# A nanobody against a DUF1127 domain-containing protein

The starting design is a 115-residue nanobody whose three binding loops, CDR1, CDR2 and CDR3, rest against a largely helical target, a DUF1127 domain-containing protein from Rhodobacterales. All structures and outcomes here are computed predictions, untested by experiment.

Target sequence: MAFTVSTPSIFRPTFADILRAKFDDVKTAIAQRRTYKATFNELAVLSNRELADLGIFRCDIKRIALEAAYGA

Starting design: QVQLQESGGGLVQAGGSLRLSCAASGSPLHAVIVTWYRQAPGKQREWVATMIGEYYMQYASSVEGRFTLSRDNAKNTVYLQMNSLKPEDTAVYYCNLRQNGREYWGQGTQVTVSS

The predicted pose of the binder on its target:
């Protein structure tokens, strides 16, 4: 038995698609901020010797925590 | 309590590749510091690479460009991909995890690179 024909679909973003995308953006931002805070706190409690063992200066911990959480 | 299990070590010829795994149990790998160290016989333990969170990686100059860190959060595992291996990379490799002010060590996995 032969199967027939598919029809082309026309892309139409819905209001629900737009809202879901906005909600996902908010969820991502919350998670990234949470990761930043946790990472900063883990680095901030280390001694200068412990930071040096990781190749990190204390003056860089904020920059490193931002990079660890946000990727840039 | 967190337990770490290293695996993936073995014997390989120079120029070859190995992938080490550090699997954690007892806690998710969220916002943690994962570090690989190595120790050759008769030498002090040497820092190799550090992963902080999901996106920050730093490597010792002796391995930069050859070793790559990655993670799989679903398997709660950190990987060290070791390419272009040299005889001087021969050592026991240890995974270290820092989380919530506590430090955890794995048992180590032997990597041997023959010439």
């Amino acid at each position: 038995m032969a199967f027939t024909v598919s029809t082309p679909s026309i892309f139409r973003p819905t209001f629900a698609d737009i809202l879901r995308a906005k909600f996902d953006d908010v969820k991502t931002a919350i998670a990234q901020r949470r990761t930043y805070k946790a990472t900063f706190n883990e680095l901030a409690v280390l001694s200068n010797r412990e930071l040096a063992d990781l190749g990190i200066f204390r003056c860089d911990i904020k920059r490193i925590a931002l990079e660890a959480a946000y990727g840039a | 309590q967190v337990q770490l299990q290293e695996s993936g070590g073995g014997l390989v010829q120079a120029g070859g590749s190995l992938r080490l795994s550090c699997a954690a149990s007892g806690s998710p790998l969220h916002a943690v510091i994962v570090t690989w160290y190595r120790q050759a016989p008769g030498k002090q333990r040497e820092w190799v690479a550090t992963m902080i969170g999901e996106y920050y990686m730093q490597y010792a100059s002796s391995v930069e460009g050859r070793f790559t860190l990655s993670r799989d959060n679903a398997k709660n595992t950190v990987y060290l991909q070791m390419n272009s291996l040299k005889p001087e990379d021969t050592a026991v490799y240890y995974c270290n995890l820092r989380q919530n002010g506590r430090e955890y060590w794995g048992q180590g996995t032997q990597v041997t690179v023959s010439s």

Residues are numbered sequentially along each chain, not by an antibody scheme. In CDR1, Ala31 meets target Ala38, while Ile33 and Thr35 lie against target Leu54. In CDR2, Ile52 touches target Leu43, Tyr55 and Tyr56 cover the target helix from Ile64 onward, and Gln58 hydrogen-bonds to the backbone of target Gly55. In CDR3, Arg98 reaches target Leu46 and Glu50, and Asn100 meets target Glu42.

Each trial makes one mutation in the parent, the best binder design so far, and is compared with it.

## The tip of CDR3

Trial 1: what does p.Asn100Glu do at the tip of CDR3?

Result: Predicted binding is unchanged. Like asparagine, glutamate hydrogen-bonds to target Glu42 through its backbone, and the added negative charge has no evident cost.

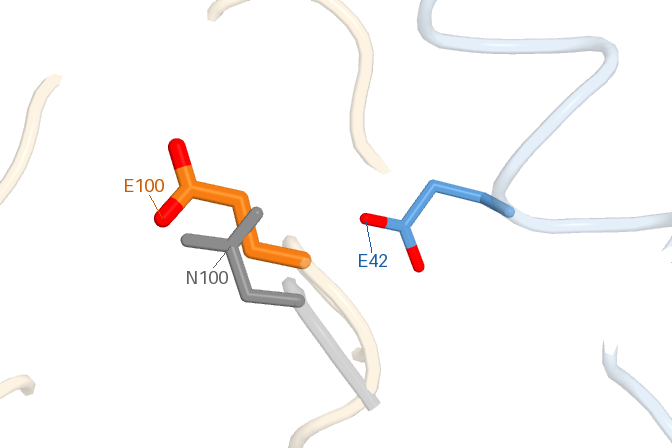
The p.Asn100Glu site beside target Glu42, with the old side chain gray, the new one orange and target residues blue. The close-ups each come from a single predicted structure, whose polar contacts are dashed; some don't hold up in repeat predictions, and the text doesn't count them.

Trial 2: what if that side chain is removed with p.Asn100Gly?

Result: Predicted affinity stays about level. Glycine keeps the hydrogen bond to target Glu42, since it needs only the main chain to make it.

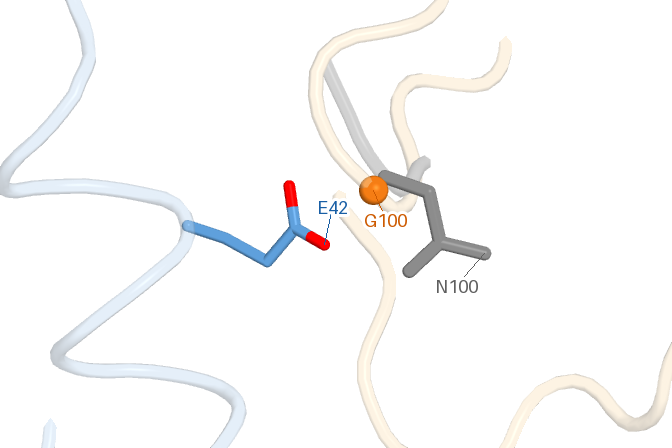
Close-up of p.Asn100Gly with target Glu42.

Trial 3: how does an aromatic ring fare there, in p.Asn100Tyr?

Result: It is expected neither to help nor to hurt. The same bond to target Glu42 persists, suggesting that backbone placement matters more here than the side chain. The starting design remains the parent.

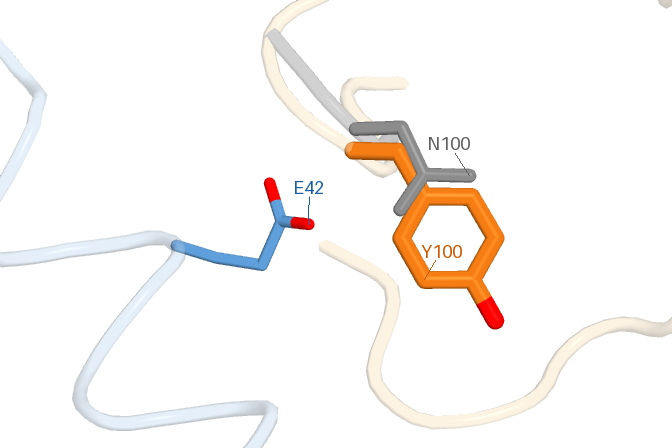
Close-up of p.Asn100Tyr with target Glu42.

## Along CDR2 and the sides of CDR3

Trial 4: what follows from p.Gly53Ile, in the turn of CDR2?

Result: The design is predicted to bind worse. Glycine only grazes target Ala68, and with isoleucine the model finds no reliable placement for the binder. A bulky, branched side chain may crowd the turn or strain its backbone.

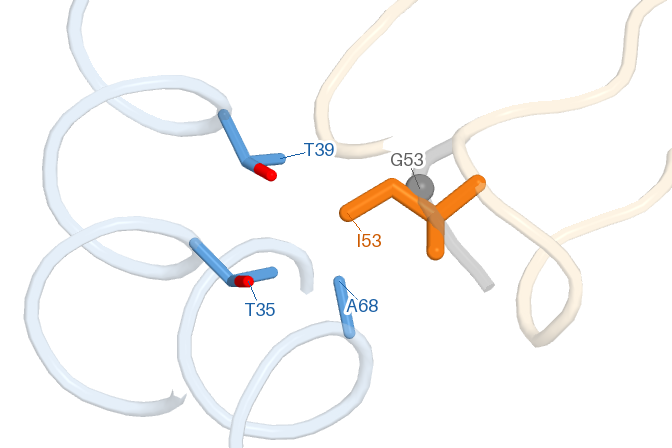
The p.Gly53Ile site with target Thr35, Thr39 and Ala68.

Trial 5: how does p.Arg98Lys, one positive residue for another in CDR3, compare?

Result: Predicted binding is much the same. Lysine still lies against target Leu46 but lacks arginine's salt bridge to target Glu50. That ion pair seems to add little, perhaps because water competes for both charges.

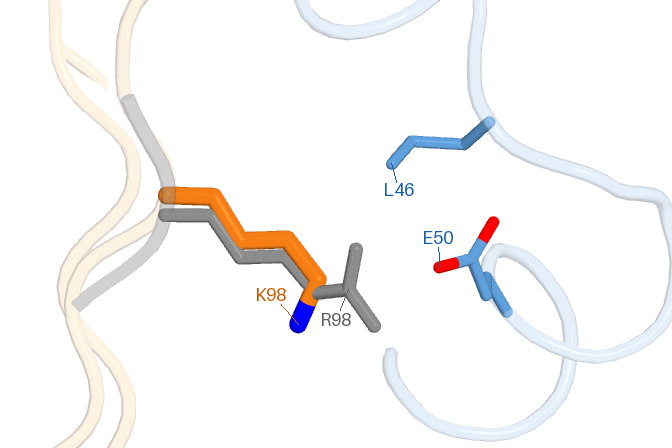
The p.Arg98Lys site with target Leu46 and Glu50.

Trial 6: what does p.Thr50Ala do at the start of CDR2?

Result: The model finds binding about as likely as before. Both residues only brush target Leu54, so there is apparently little to lose in this parent.

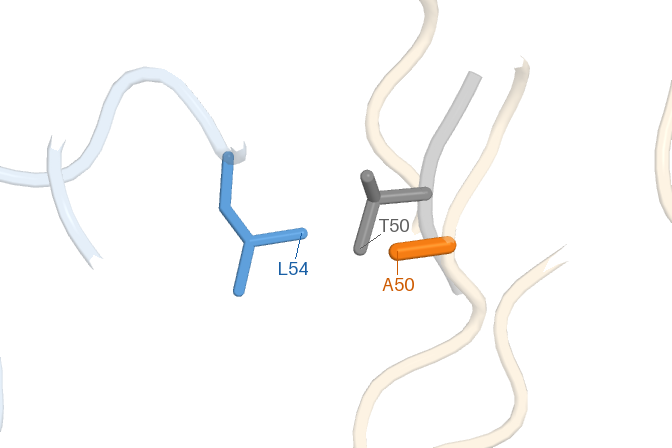
Close-up of p.Thr50Ala with target Leu54.

Trial 7: what comes of a positive charge at the far end of CDR2, with p.Gln58Arg?

Result: Predicted affinity holds steady. The hydrogen bond to the backbone of target Gly55 gives way to a salt bridge with target Glu67, but the arginine also sits near the positive target Arg63. Gain and losses may cancel.

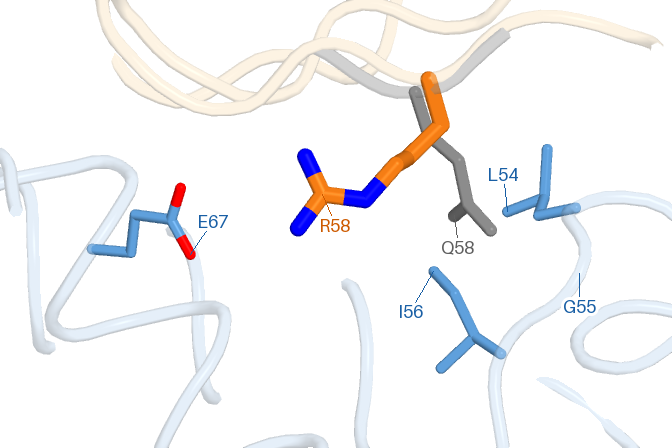
The p.Gln58Arg site with target Leu54, Gly55, Ile56 and Glu67.

Trial 8: what is the effect of p.Gln99Tyr in CDR3?

Result: Predicted binding is unchanged. Glutamine and tyrosine both make only glancing contact with target Glu42, so the ring finds no new surface to cover. The parent is still the starting design.

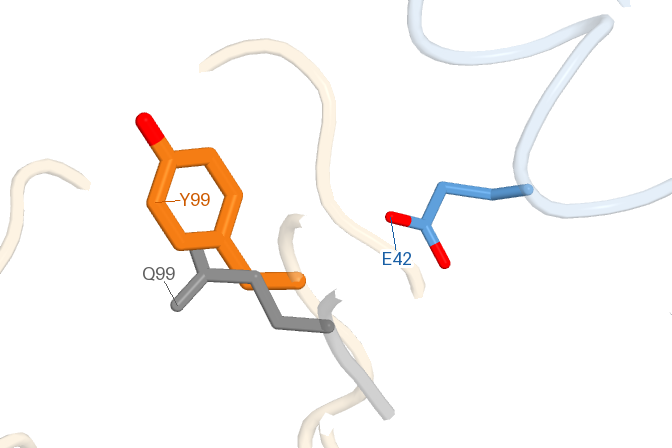
Close-up of p.Gln99Tyr with target Glu42.

## The CDR2 turn and the CDR3 tip

Trial 9: how does the CDR2 turn respond to p.Glu54Pro?

Result: Predicted binding is improved, and this design becomes the parent. Glutamate skims target Ala68, and proline skims both that residue and target Thr35. Such light contacts explain little. Proline restricts the backbone, so it may hold the turn in a shape that suits the target.

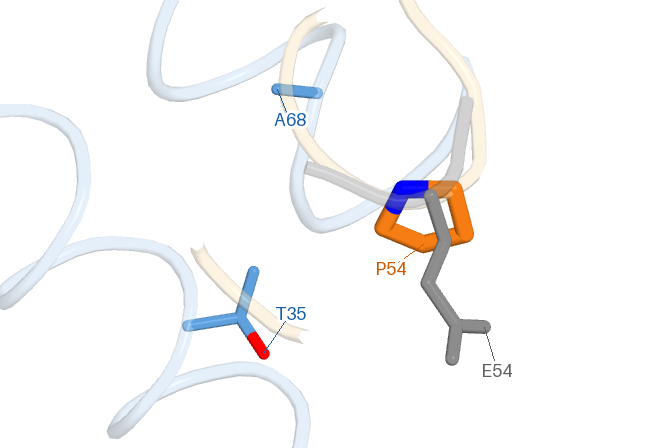
The p.Glu54Pro site with target Thr35 and Ala68.

Trial 10: what does p.Asn100Gly do in CDR3 of this parent?

Result: Again, predicted affinity is about the same. Position 100 keeps its backbone hydrogen bond to target Glu42, while a similar bond from binder Gly101 disappears without evident cost. The parent keeps Asn100.

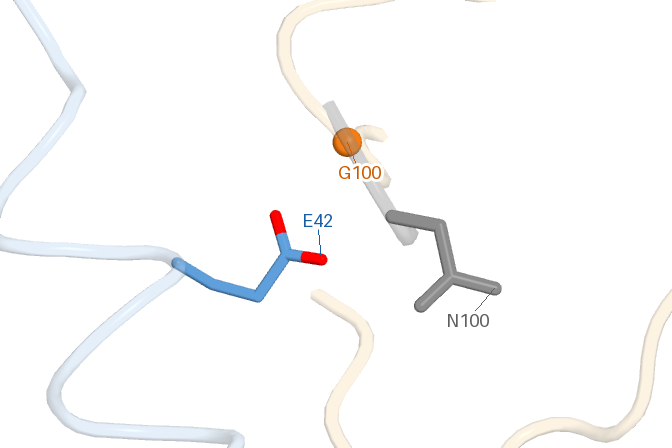
The p.Asn100Gly site with target Glu42.

Trial 11: what happens when p.Tyr55Ile puts a branched side chain in CDR2?

Result: The design is predicted to bind far worse. Tyrosine spreads across target Ala68, Ala69, Tyr70 and Gly71, whereas isoleucine reaches only Glu67 and Ala68. Binder Ile52 shifts from target Ala68 to Ile64, and binder Gly101 loses its bond to target Glu42. Hydrophobicity alone seems insufficient at this helix end, where reach and shape probably count.

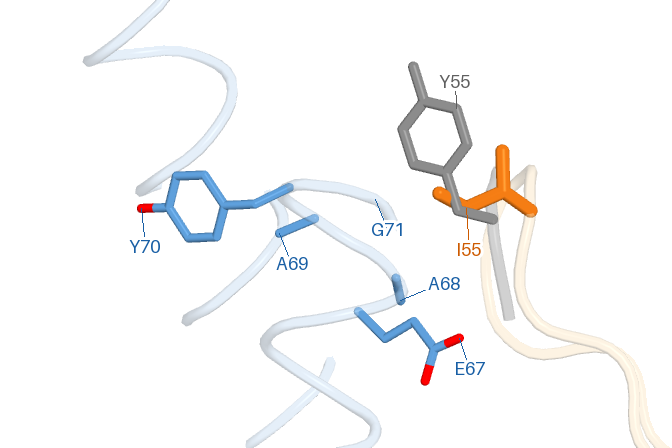
The p.Tyr55Ile site with target Glu67 through Gly71.

Trial 12: how does the neighboring CDR2 tyrosine respond to p.Tyr56Phe?

Result: Predicted binding is unchanged. Phenylalanine rests on target Ile64, Glu67 and Ala68 just as tyrosine does, so the hydroxyl appears dispensable. The parent retains Tyr56.

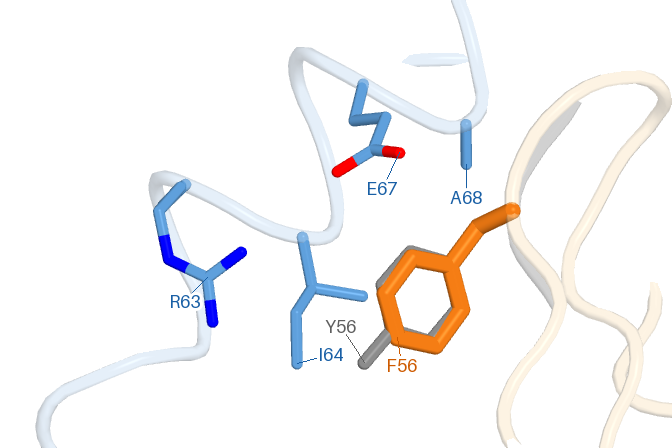
The p.Tyr56Phe site with target Arg63, Ile64, Glu67 and Ala68.

Trial 13: what does p.Pro54Ser do to the CDR2 turn?

Result: Predicted affinity is lower. In place of proline's light touch on target Thr35 and Ala68, serine makes a backbone-to-backbone hydrogen bond with Ala68, so the contacts do not explain the drop. Proline outdoes both serine and glutamate, consistent with a benefit from a stiffer turn.

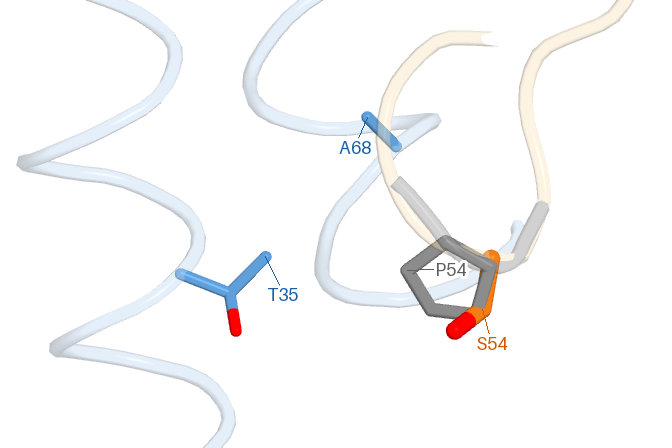
Close-up of p.Pro54Ser with target Thr35 and Ala68.

Trial 14: how does a long, charged side chain fare in CDR2, with p.Tyr55Arg?

Result: By the model, this design is less likely to bind. Arginine reaches target Ala68 and Tyr70 and hydrogen-bonds to the backbone of Ala69, but misses Gly71. Binder Ile52 again slips from target Ala68 to Ile64. Length may recover part of what tyrosine offers, though apparently not the fit of a flat ring.

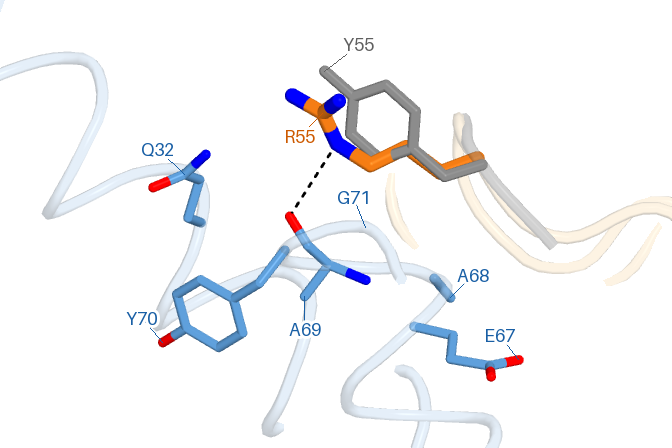
The p.Tyr55Arg site with target Gln32 and Glu67 through Gly71.

Trial 15: what does one added methyl group do in the CDR2 turn, with p.Gly53Ala?

Result: The design is predicted to bind better and becomes the parent, with Ala53 joining Pro54. Alanine keeps glycine's faint contact with target Ala68 and also grazes target Thr35, while binder Gln58 loses its hydrogen bond to target Gly55. A methyl may steady the turn or fill a small gap that is too tight for isoleucine.

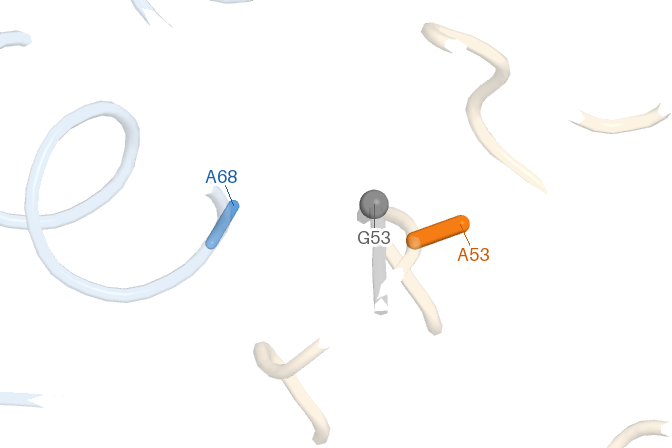
Close-up of p.Gly53Ala with target Ala68.

## The base of CDR1 and the outer stretch of CDR2

Trial 16: what is the effect of p.Thr35Phe, at the base of the binder's CDR1?

Result: Predicted binding is sharply reduced. Threonine lies against target Leu54, and phenylalanine reaches target Leu46 as well. However, binder Ile33 loses Leu54 as binder Thr50 settles against it, and binder Glu103 comes near the like-charged target Glu50. The ring seems to force a poorer arrangement of the surrounding interface.

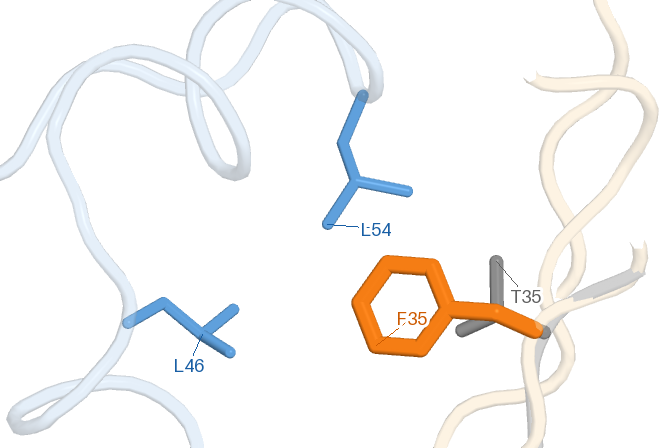
The p.Thr35Phe site with target Leu46 and Leu54, the old binder laid onto the new pose.

Trial 17: what follows from an acidic residue in CDR2, with p.Tyr56Glu?

Result: Predicted affinity is far lower. Tyrosine covers target Ile64, Glu67 and Ala68, but with glutamate no dependable pose emerges. Since phenylalanine is tolerated, the likely causes are the missing ring and a negative charge close to target Glu67.

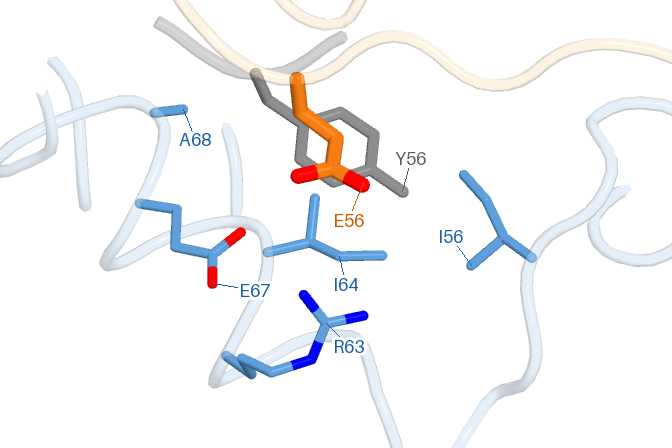
The p.Tyr56Glu site with target Ile56, Arg63, Ile64, Glu67 and Ala68.

Trial 18: what happens when p.Tyr55Gly removes a CDR2 side chain?

Result: The mutation is expected to hurt badly. Tyrosine's cover of target Ala68 through Gly71 goes, along with its backbone hydrogen bond to Ala68, and glycine merely brushes target Glu67 and Ala68. Binder Ile52 loses Ala68, as in the other replacements of Tyr55, suggesting that the ring also helps seat its neighbors.

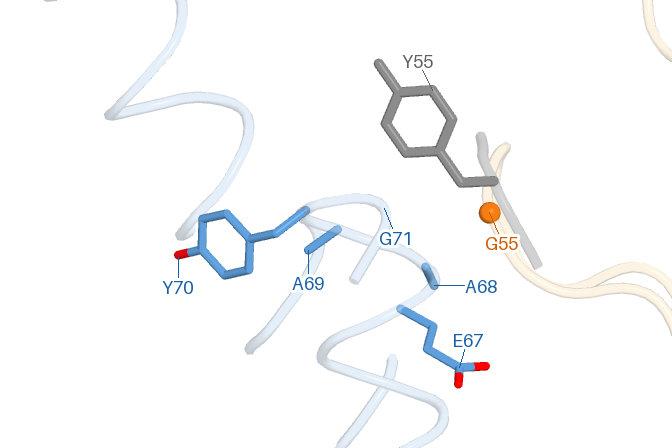
The p.Tyr55Gly site with target Glu67 through Gly71.

Trial 19: what does shortening an amide side chain in CDR2 do, with p.Gln58Asn?

Result: Predicted affinity is higher, and the mutation is kept. Glutamine has no stable target contact in this parent, and asparagine only grazes target Gly55. The contacts leave the gain unexplained, though a shorter side chain may sit more easily beside this target loop.

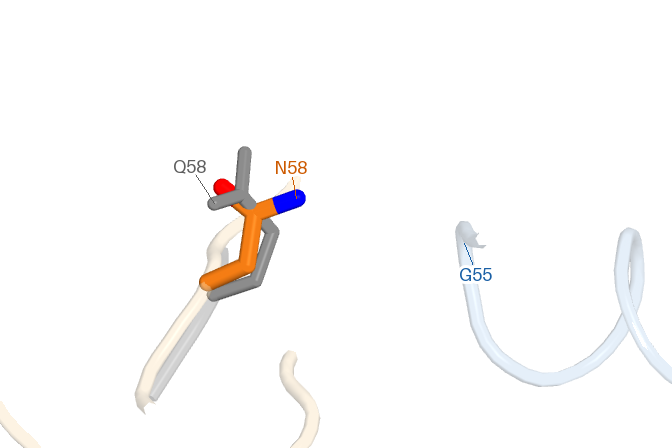
Close-up of p.Gln58Asn with target Gly55.

## The whole interface

The best design overall carries p.Gly53Ala, p.Glu54Pro and p.Gln58Asn, all in CDR2. It is predicted to bind far better than the starting design, although confidence in its modelled interface is only moderate.

Final design: QVQLQESGGGLVQAGGSLRLSCAASGSPLHAVIVTWYRQAPGKQREWVATMIAPYYMNYASSVEGRFTLSRDNAKNTVYLQMNSLKPEDTAVYYCNLRQNGREYWGQGTQVTVSS

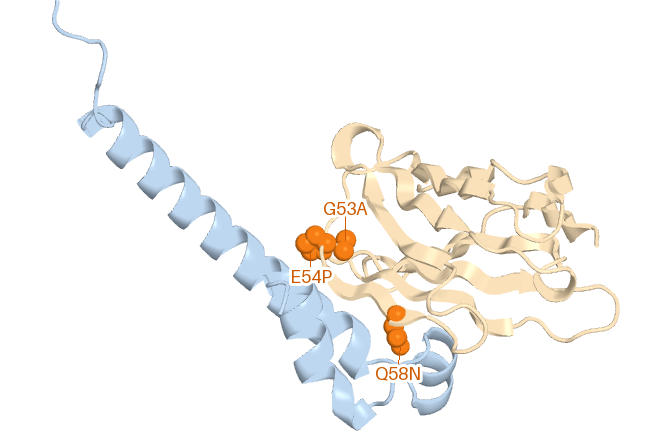
The final complex, with the target pale blue, the binder pale orange and side chains that differ from the start as orange spheres.

The predictions favor a binder that lays aromatic rings along the target's last helix. Binder position 55 prefers tyrosine, which covers target Ala68 through Gly71, and position 56 accepts tyrosine or phenylalanine over target Ile64, Glu67 and Ala68. Beside them, binder Ile52 lies against target Thr39, Leu43 and Ala68. The predicted gains come from nearby residues that hardly touch the target: a small alanine at 53, a rigid proline at 54 and a short asparagine at 58.

A second patch centers on target Leu54, which binder Ile33 and the compact Thr35 rest against. In the final model, binder Thr50 and framework Trp47 hydrogen-bond to its backbone, and framework Tyr37 to that of target Asp53, though the trials do not establish what these bonds are worth. CDR3 holds target Glu42 through the backbone at 100 and 101, and tolerates every side chain tried at 98, 99 and 100.

The predictions argue against bulk at binder positions 35 and 53, against giving up the ring at 55, and against an acidic residue at 56. On this target they favor close fit and a well-shaped CDR2 turn over added salt bridges or hydrogen bonds.